# Side-chain mutations in a minibinder against a bacterial single-stranded DNA-binding protein

The site on this bacterial single-stranded DNA-binding protein posed a mixed chemical problem. A binder had to satisfy the backbone hydrogen bonds of an exposed strand, cover hydrophobic side chains and accommodate nearby arginines and lysines. No binding was measured; all structures and outcomes came from a predictive model.

Target sequence: MPPVYINKVFLAGNLTKDPEMRYMPSGSPVTNFRLAVNRRFRNRNGEEVEEVCFIDVVVYGRMAEICNEYLSKGRNVLVEGRLRYETWETDVGRRSKHVVVADSVKFLGGREEEKAVEEEEIRPDLSGVDLEDDDEFPF

Starting binder, 83 residues: GERERIREEIEEIVEEIEELIDEGVVDAEFDVEFDDEGDVVFLFMILNGVIPPGADPETIEHVQELLDLFTRLFDLLERLARQ

Computed backbone of the complex, before any changes:
């Protein structure tokens, strides 16, 4: 029996920022956004603890245009897709991250109140690394 | 009504997913949270890996079952949100 490869991810969470849309050289649109996905669990003291994961999502094509038009910071969405490892070069070296490439995005915002899910500058202040004002390679 | 019926099905599927993962046959990530109104707040379901050649048919069946459950739960969560 041949090996079977499985790569499926299902998420629900809130956008931390407005989506950003760009066009590939082919002319096809691509939209990027970041989700806050919270987990709650009980520690050994019986206290409820919350962990937040920040997950970048990439959307291509017509869905990218729809996401860019209708989504905004704080909106709640369901995403189905797959994991993709991305790398790119900067003046300070090679960078990498995992992203979710979306196959489906469903908007939940109609009933969800605007949660104050605020990304507190998801990364440390990189004041010494400001020359990469807009790096297109994670597209 | 329809919303309550969907919520009951969601609860059944979540239990089935948790039981299947607890059996330890399939390596998967699963976490879901709901608010006080029963709407999904967070979902984290990942099934990523390679089933090697020669795996037991039962292992393949369990992976397919889990994927089906994840997919169905995802669809039900969308349906619930439209209520």
């Amino acid at each position: 029996m041949p090996p079977v490869y499985i790569n499926k991810v299902f998420l629900a969470g809130n956008l931390t920022k407005d989506p950003e849309m760009r066009y590939m050289p082919s002319g096809s649109p691509v939209t990027n956004f970041r989700l806050a996905v919270n987990r709650r669990f009980r520690n050994r003291n019986g206290e409820e603890v919350e962990e937040v994961c920040f997950i970048d999502v990439v959307v291509y094509g017509r869905m990218a245009e729809i996401c860019n038009e209708y989504l905004s910071k704080g909106r709640n969405v369901l995403v189905e897709g797959r994991l993709r490892y991305e790398t790119w070069e900067t003046d300070v070296g090679r960078r990498s991250k995992h992203v979710v490439v979306a196959d489906s995005v469903k908007f939940l915002g109609g009933r969800e109140e605007e949660k104050a899910v605020e990304e507190e500058e998801i990364r440390p202040d990189l004041s010494g690394v400001d020359l990469e004002d807009d790096d297109e390679f994670p597209f | 009504g329809e919303r309550e019926r969907i919520r009951e099905e969601i609860e059944e599927i979540v239990e089935e997913i948790e039981e299947l993962i607890d059996e330890g046959v399939v390596d998967a990530e699963f976490d879901v949270e709901f608010d006080d109104e029963g709407d999904v707040v967070f979902l984290f379901m990942i099934l990523n890996g390679v089933i090697p050649p020669g795996a037991d048919p039962e292992t393949i069946e369990h992976v397919q079952e889990l994927l089906d459950l994840f997919t169905r739960l995802f669809d039900l969560l969308e349906r619930l949100a439209r209520q």

The binder's second strand paired with the target between V4 and A12, flanked by its first strand and second helix. Each step mutated the reference, meaning the best design so far. Below, mutated residues belong to the binder and the residues they contact to the target.

## Step 1. Positions 33, 45 and 71

The mutations were E to N at position 33, M to E at 45 and T to E at 71. E33 had touched target R40, M45 had contacted F10 and paired with its backbone, and T71 had grazed F10. Predicted binding suffered greatly. No reliable complex emerged, possibly because carboxylates suited the aromatic F10 poorly, though no mutation was isolated.

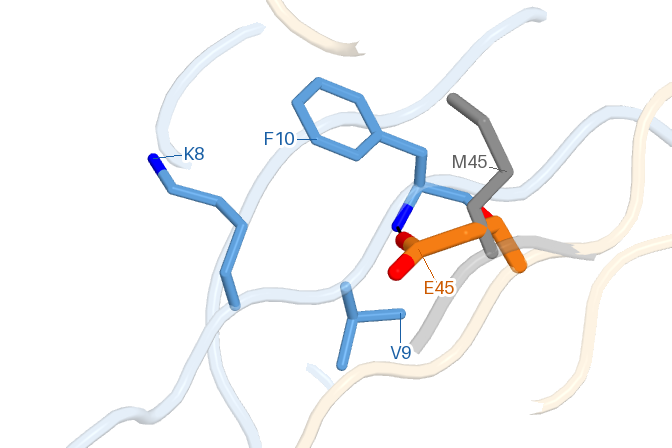
M to E at position 45 near target K8, V9 and F10, with the old side chain gray, the new one orange and target residues blue. Each close-up shows one of several predicted models, with close polar atoms joined by dashes; the text goes by what most predictions agree on, which may be fewer bonds.

## Step 2. Position 74

F to L at position 74 replaced a ring lying against target F10, L78, V79 and E80. Compared with the reference, it produced much looser predicted binding. The model could not place the binder with confidence, suggesting that leucine was too small for this patch.

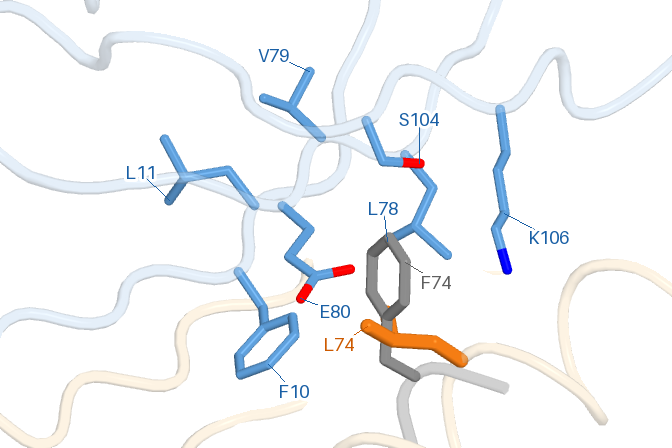
F to L at position 74, with target F10, L78, V79 and E80.

## Step 3. Position 51

I to V at position 51 shortened a residue that touched target V4 and paired with its backbone. In the screen, it was predicted to leave binding about unchanged, and it was not kept. Valine preserved both interactions, which probably explained the tolerance, although binder E78 lost its salt bridge to target K106.

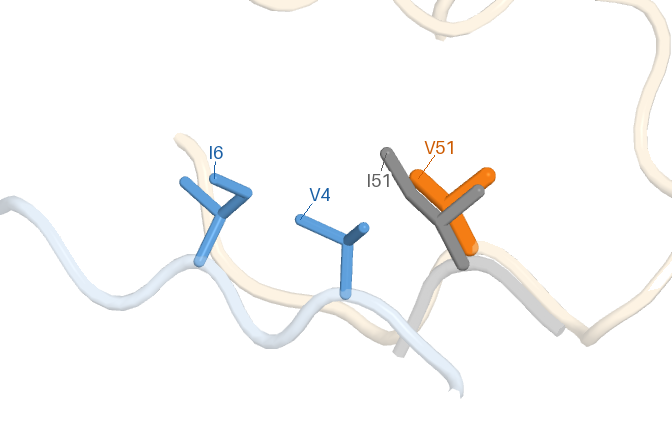
I to V at position 51, with target V4 and I6.

## Step 4. Position 70

F to E at position 70 exchanged another ring that rested on target F10. Here, predicted binding got far worse. The pose became uncertain, plausibly because a charge had replaced hydrophobic cover.

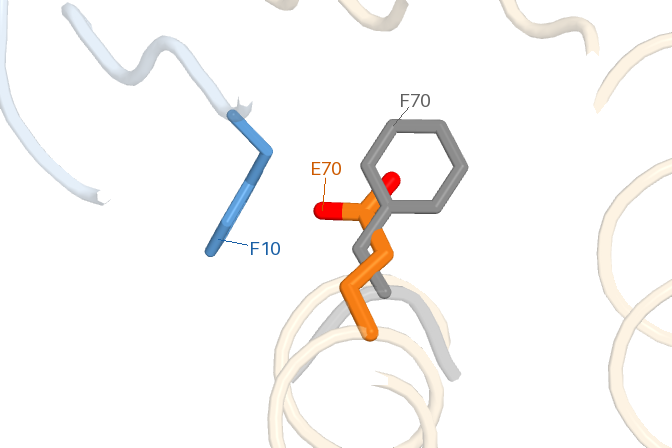
F to E at position 70, with target F10.

## Step 5. Positions 39, 78 and 81

This step combined D to T at position 39, E to P at 78 and A to V at 81. D39 had lacked stable contacts, E78 had formed a salt bridge with target K106, and A81 had brushed L108. Computationally, the variant bound far less favorably than the reference. It had no dependable pose. Proline may have disrupted the helix as well as removing the charge, but was not tested alone.

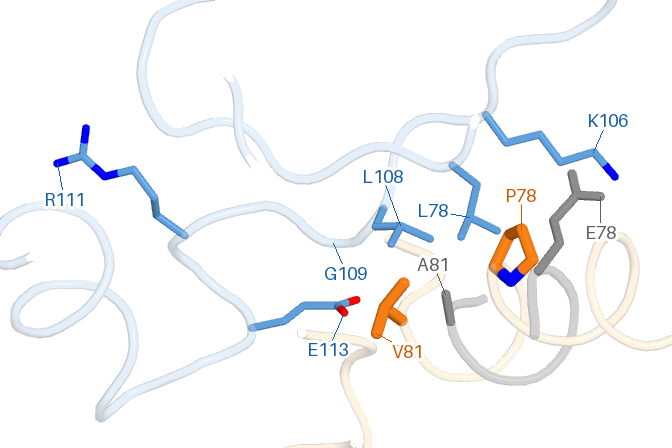
E to P at position 78 and A to V at 81, with target L78, K106 and L108.

## Step 6. Position 31

D to N at position 31 neutralized a residue that formed a salt bridge with target R39. It helped predicted binding, and the variant became the reference. N31 hydrogen-bonded to the target's N38 backbone and to R40, which it also lay against. Binder E33 gained a hydrogen bond to N38, and binder F42 reached G13. The amide, both donor and acceptor, apparently suited this loop-like polar arrangement better than a carboxylate.

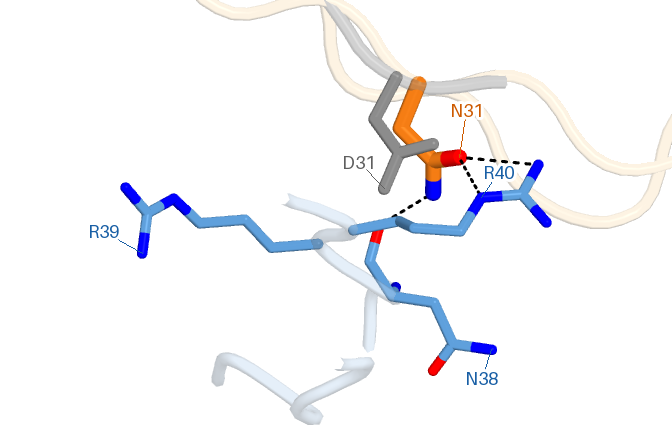
D to N at position 31, with target N38, R39 and R40.

## Step 7. Positions 31, 33 and 77

The mutations were N to H at position 31, E to K at 33 and L to N at 77. N31 had bonded to target N38 and R40, E33 had bonded to N38 near the like-charged E50, and L77 had skimmed L78. Against the reference, the set produced much looser predicted binding. No trustworthy complex was obtained. Lysine near the target's arginines was one possible cause.

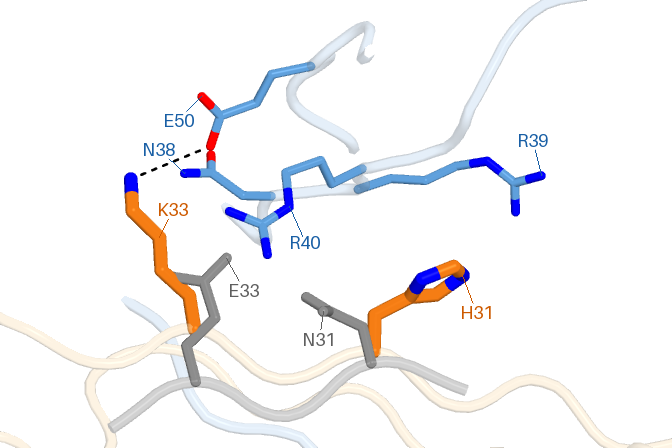
N to H at position 31 and E to K at 33, with target N38, R39, R40 and E50.

## Step 8. Position 45

M to L at position 45 altered the strand residue paired with target F10. It was predicted to weaken binding severely. The binder could not be positioned reliably. Since leucine is also hydrophobic, methionine's flexible, unbranched shape probably mattered.

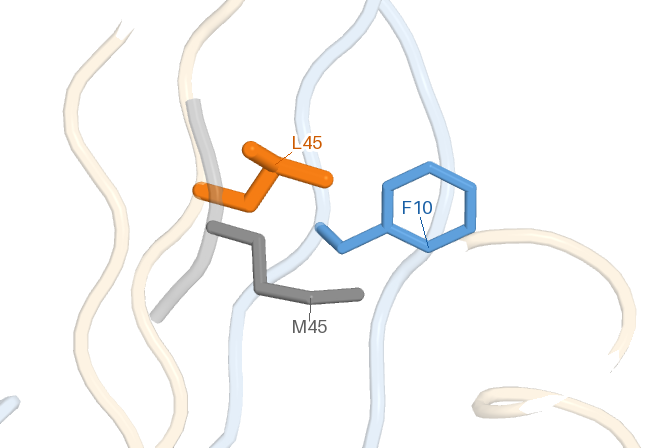
M to L at position 45, with target F10.

## Step 9. Positions 29, 31 and 67

This step made E to Y at position 29, N to F at 31 and L to Y at 67. E29 had formed a salt bridge with target R39, N31 had bonded to N38 and R40, and L67 had touched K8. With these, modelled binding got much worse. Y29 made no lasting contact, F31 leaned on R39, and Y67 touched I6 and K8. The lost polar interactions, including binder E33's bond to N38, likely outweighed the added aromatic contact.

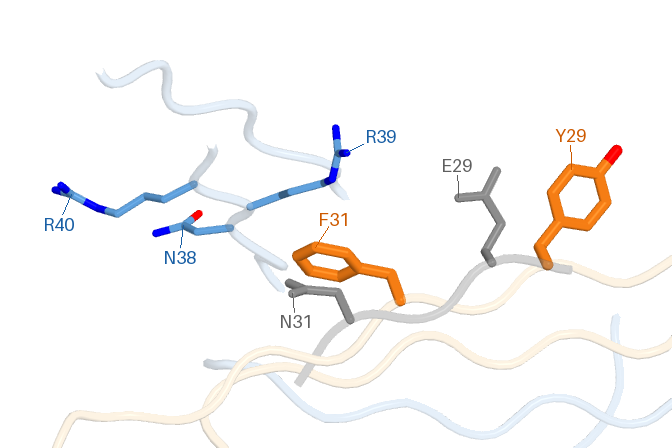
N to F at position 31 and E to Y at 29, with target N38, R39 and R40.

## Step 10. Positions 31, 67 and 78

The mutations were N to T at position 31, L to V at 67 and E to D at 78, where the old residues met target N38 and R40, K8, and K106, respectively. Computationally, the variant bound less favorably than the reference. T31 touched R39 and R40 and bonded to the R40 backbone, while V67 met I6 instead of K8. D78 touched K106 without a salt bridge, perhaps being too short, though its share of the loss was unresolved.

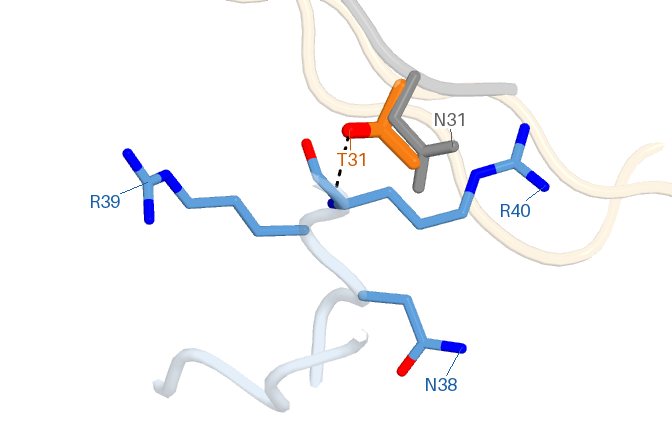
N to T at position 31, with target N38, R39 and R40.

## Step 11. Position 44

F to I at position 44 replaced a ring touching target L11, V37 and R39. The mutation helped predicted binding and joined N31 in the reference. Isoleucine kept the same partners, while binder N48 lost hydrogen bonds to target I6 and N7. The contacts did not explain the gain; isoleucine's preference for strands may have contributed.

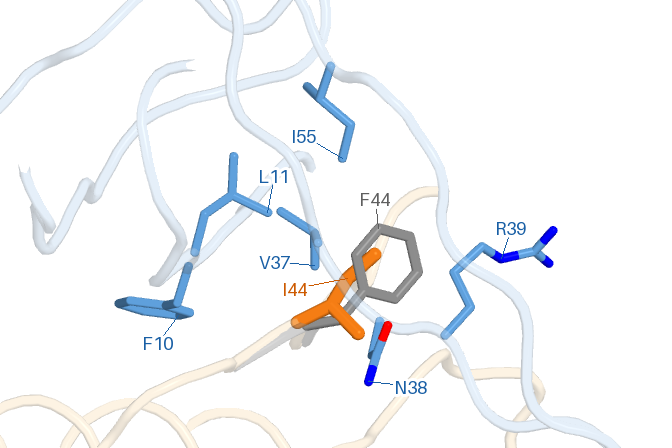
F to I at position 44, with target L11, V37 and R39.

## Step 12. Position 51

I to V at position 51, beside target V4, was repeated in the new background. Compared with the reference, it produced looser predicted binding. Backbone pairing survived, but unlike in step 3 the side chain lost V4, suggesting that valine's reach was marginal.

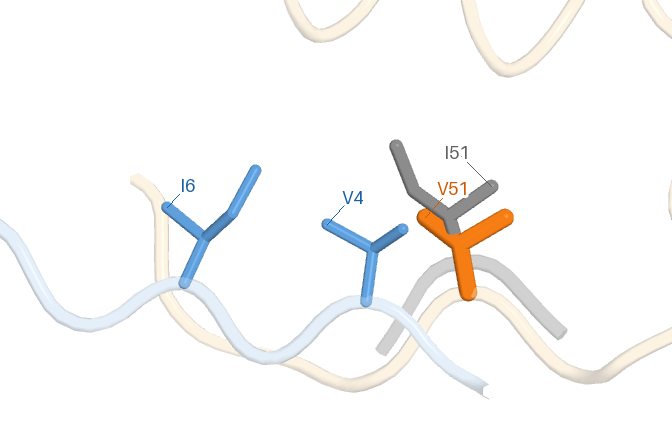
I to V at position 51, with target V4 and I6.

## Step 13. Positions 46, 47 and 71

This step combined I to E at position 46, L to H at 47 and T to M at 71. I46 had covered target V9, L47 had touched I6 and paired with K8, and T71 had grazed F10. The set was predicted to weaken binding sharply. No credible pose remained, possibly because polar side chains now faced the hydrophobic strand.

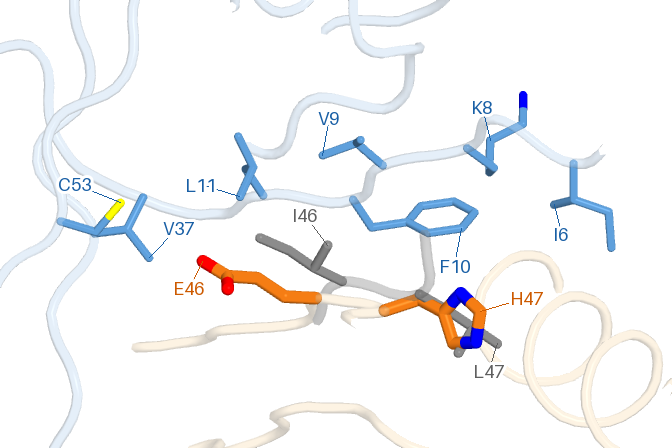
L to H at position 47 and I to E at 46, with target I6, K8 and V9.

## Step 14. Positions 50, 74 and 81

The mutations were V to I at position 50, F to I at 74 and A to E at 81. V50 had touched target Y5, F74 had spanned F10 and L78 to E80, and A81 had brushed L108. Predicted binding got far worse. I50 retained Y5, and E81 contacted L108 and bonded to the G109 backbone. I74, however, lost V79 and E80, making it the likeliest cause.

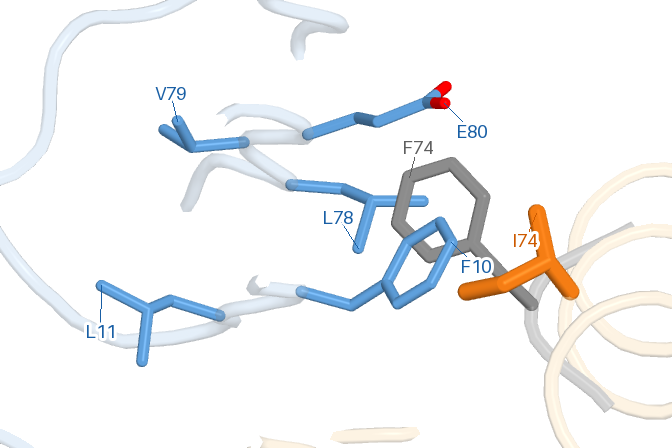
F to I at position 74, with target F10, L78, V79 and E80.

## Step 15. Position 74

F to I at position 74 was then made alone, at the same target patch. Computationally, this binder compared very unfavorably with the reference. I74 again missed V79 and E80, and binder L43 lost target F10 and L11. This mutation alone thus sufficed for a large loss and, with step 2, suggested that the patch needed a broad ring.

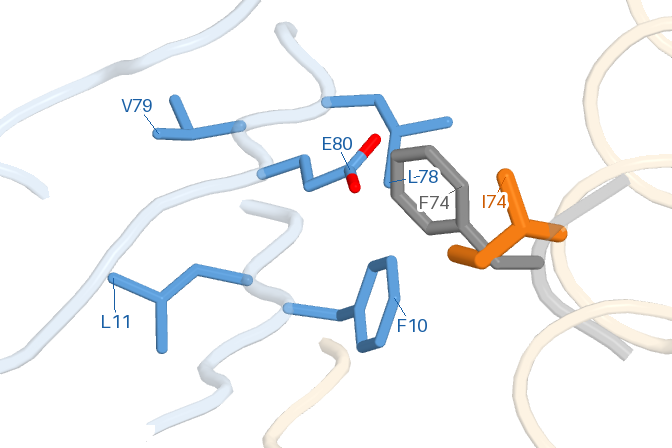
F to I at position 74, with target F10, L11, L78, V79 and E80.

## Step 16. Positions 33, 42 and 51

This step combined E to V at position 33, F to G at 42 and I to V at 51. E33 had bonded to target N38 near E50, F42 had touched G13 and A36 to N38, and I51 had met V4. Together they helped predicted binding, and all entered the reference. V33 lay along N38, R39 and R40, G42 made only glancing contact, and V51 kept just its backbone pairing. Binder N31 shifted its backbone bond from target N38 to R40, and binder I44 traded L11 for I55. Relief of repulsion from E50 may have helped, but no single mutation could be credited.

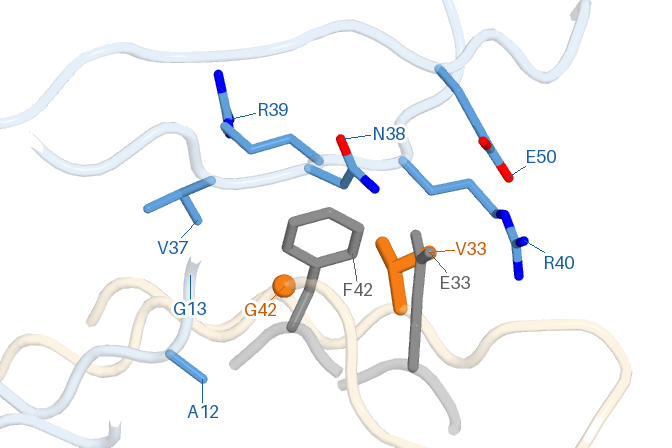
F to G at position 42 and E to V at 33, with target V37, N38, R39, R40 and E50.

## Step 17. Position 43

L to I at position 43 reshaped a residue that touched target F10, L11 and A12 and paired with the A12 backbone. Relative to the reference, it produced looser predicted binding. I43 lost only F10, suggesting that branching nearer the backbone kept it from that ring.

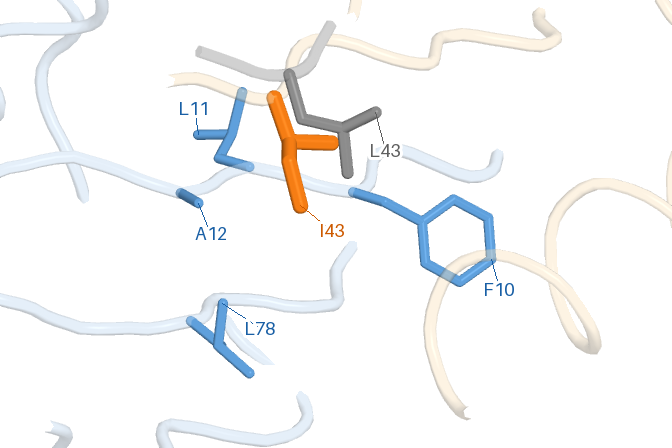
L to I at position 43, with the old binder laid onto the new pose near target F10, L11 and A12.

## Step 18. Position 62

H to D at position 62 changed a helix residue with no persistent target contact. It was predicted to leave binding essentially unchanged and was not kept. D62 likewise stayed clear of the target, which probably explained the indifference.

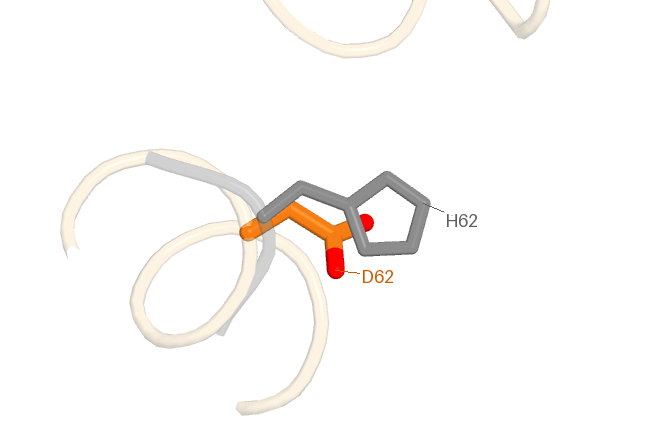
H to D at position 62, with no target residue close enough to draw.

## What the predictions favor

The best design came from step 16 and carried N31, V33, G42, I44 and V51. Its interface was modelled with confidence, and its predicted binding far exceeded that of the start.

Final binder: GERERIREEIEEIVEEIEELIDEGVVDAEFNVVFDDEGDVVGLIMILNGVVPPGADPETIEHVQELLDLFTRLFDLLERLARQ

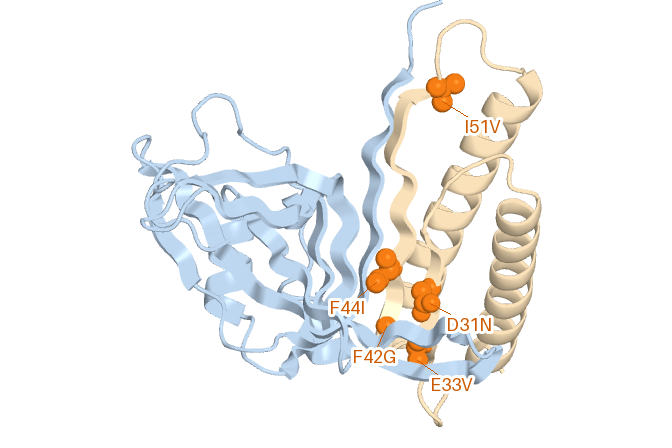
The final complex, with the target pale blue, the binder pale orange and side chains differing from the start as orange spheres.

The predictions favored a largely hydrophobic binder strand, positions 43 to 51, paired with the target backbone from A12 to V4. Target F10 appeared central, surrounded by binder L43, M45, F70 and F74. Even conservative mutations at 43, 45 and 74 were disfavored, as was a negative charge at 70.

Beside target N38 to R40, the model preferred asparagine to aspartate at binder position 31, and isoleucine to phenylalanine at 44. V33, G42 and V51 were favored only as a group. Less certainly, because the evidence came from combined mutations, the predictions favored keeping binder E78 opposite target K106 and avoiding polar residues at 46 and 47 or proline in the helix.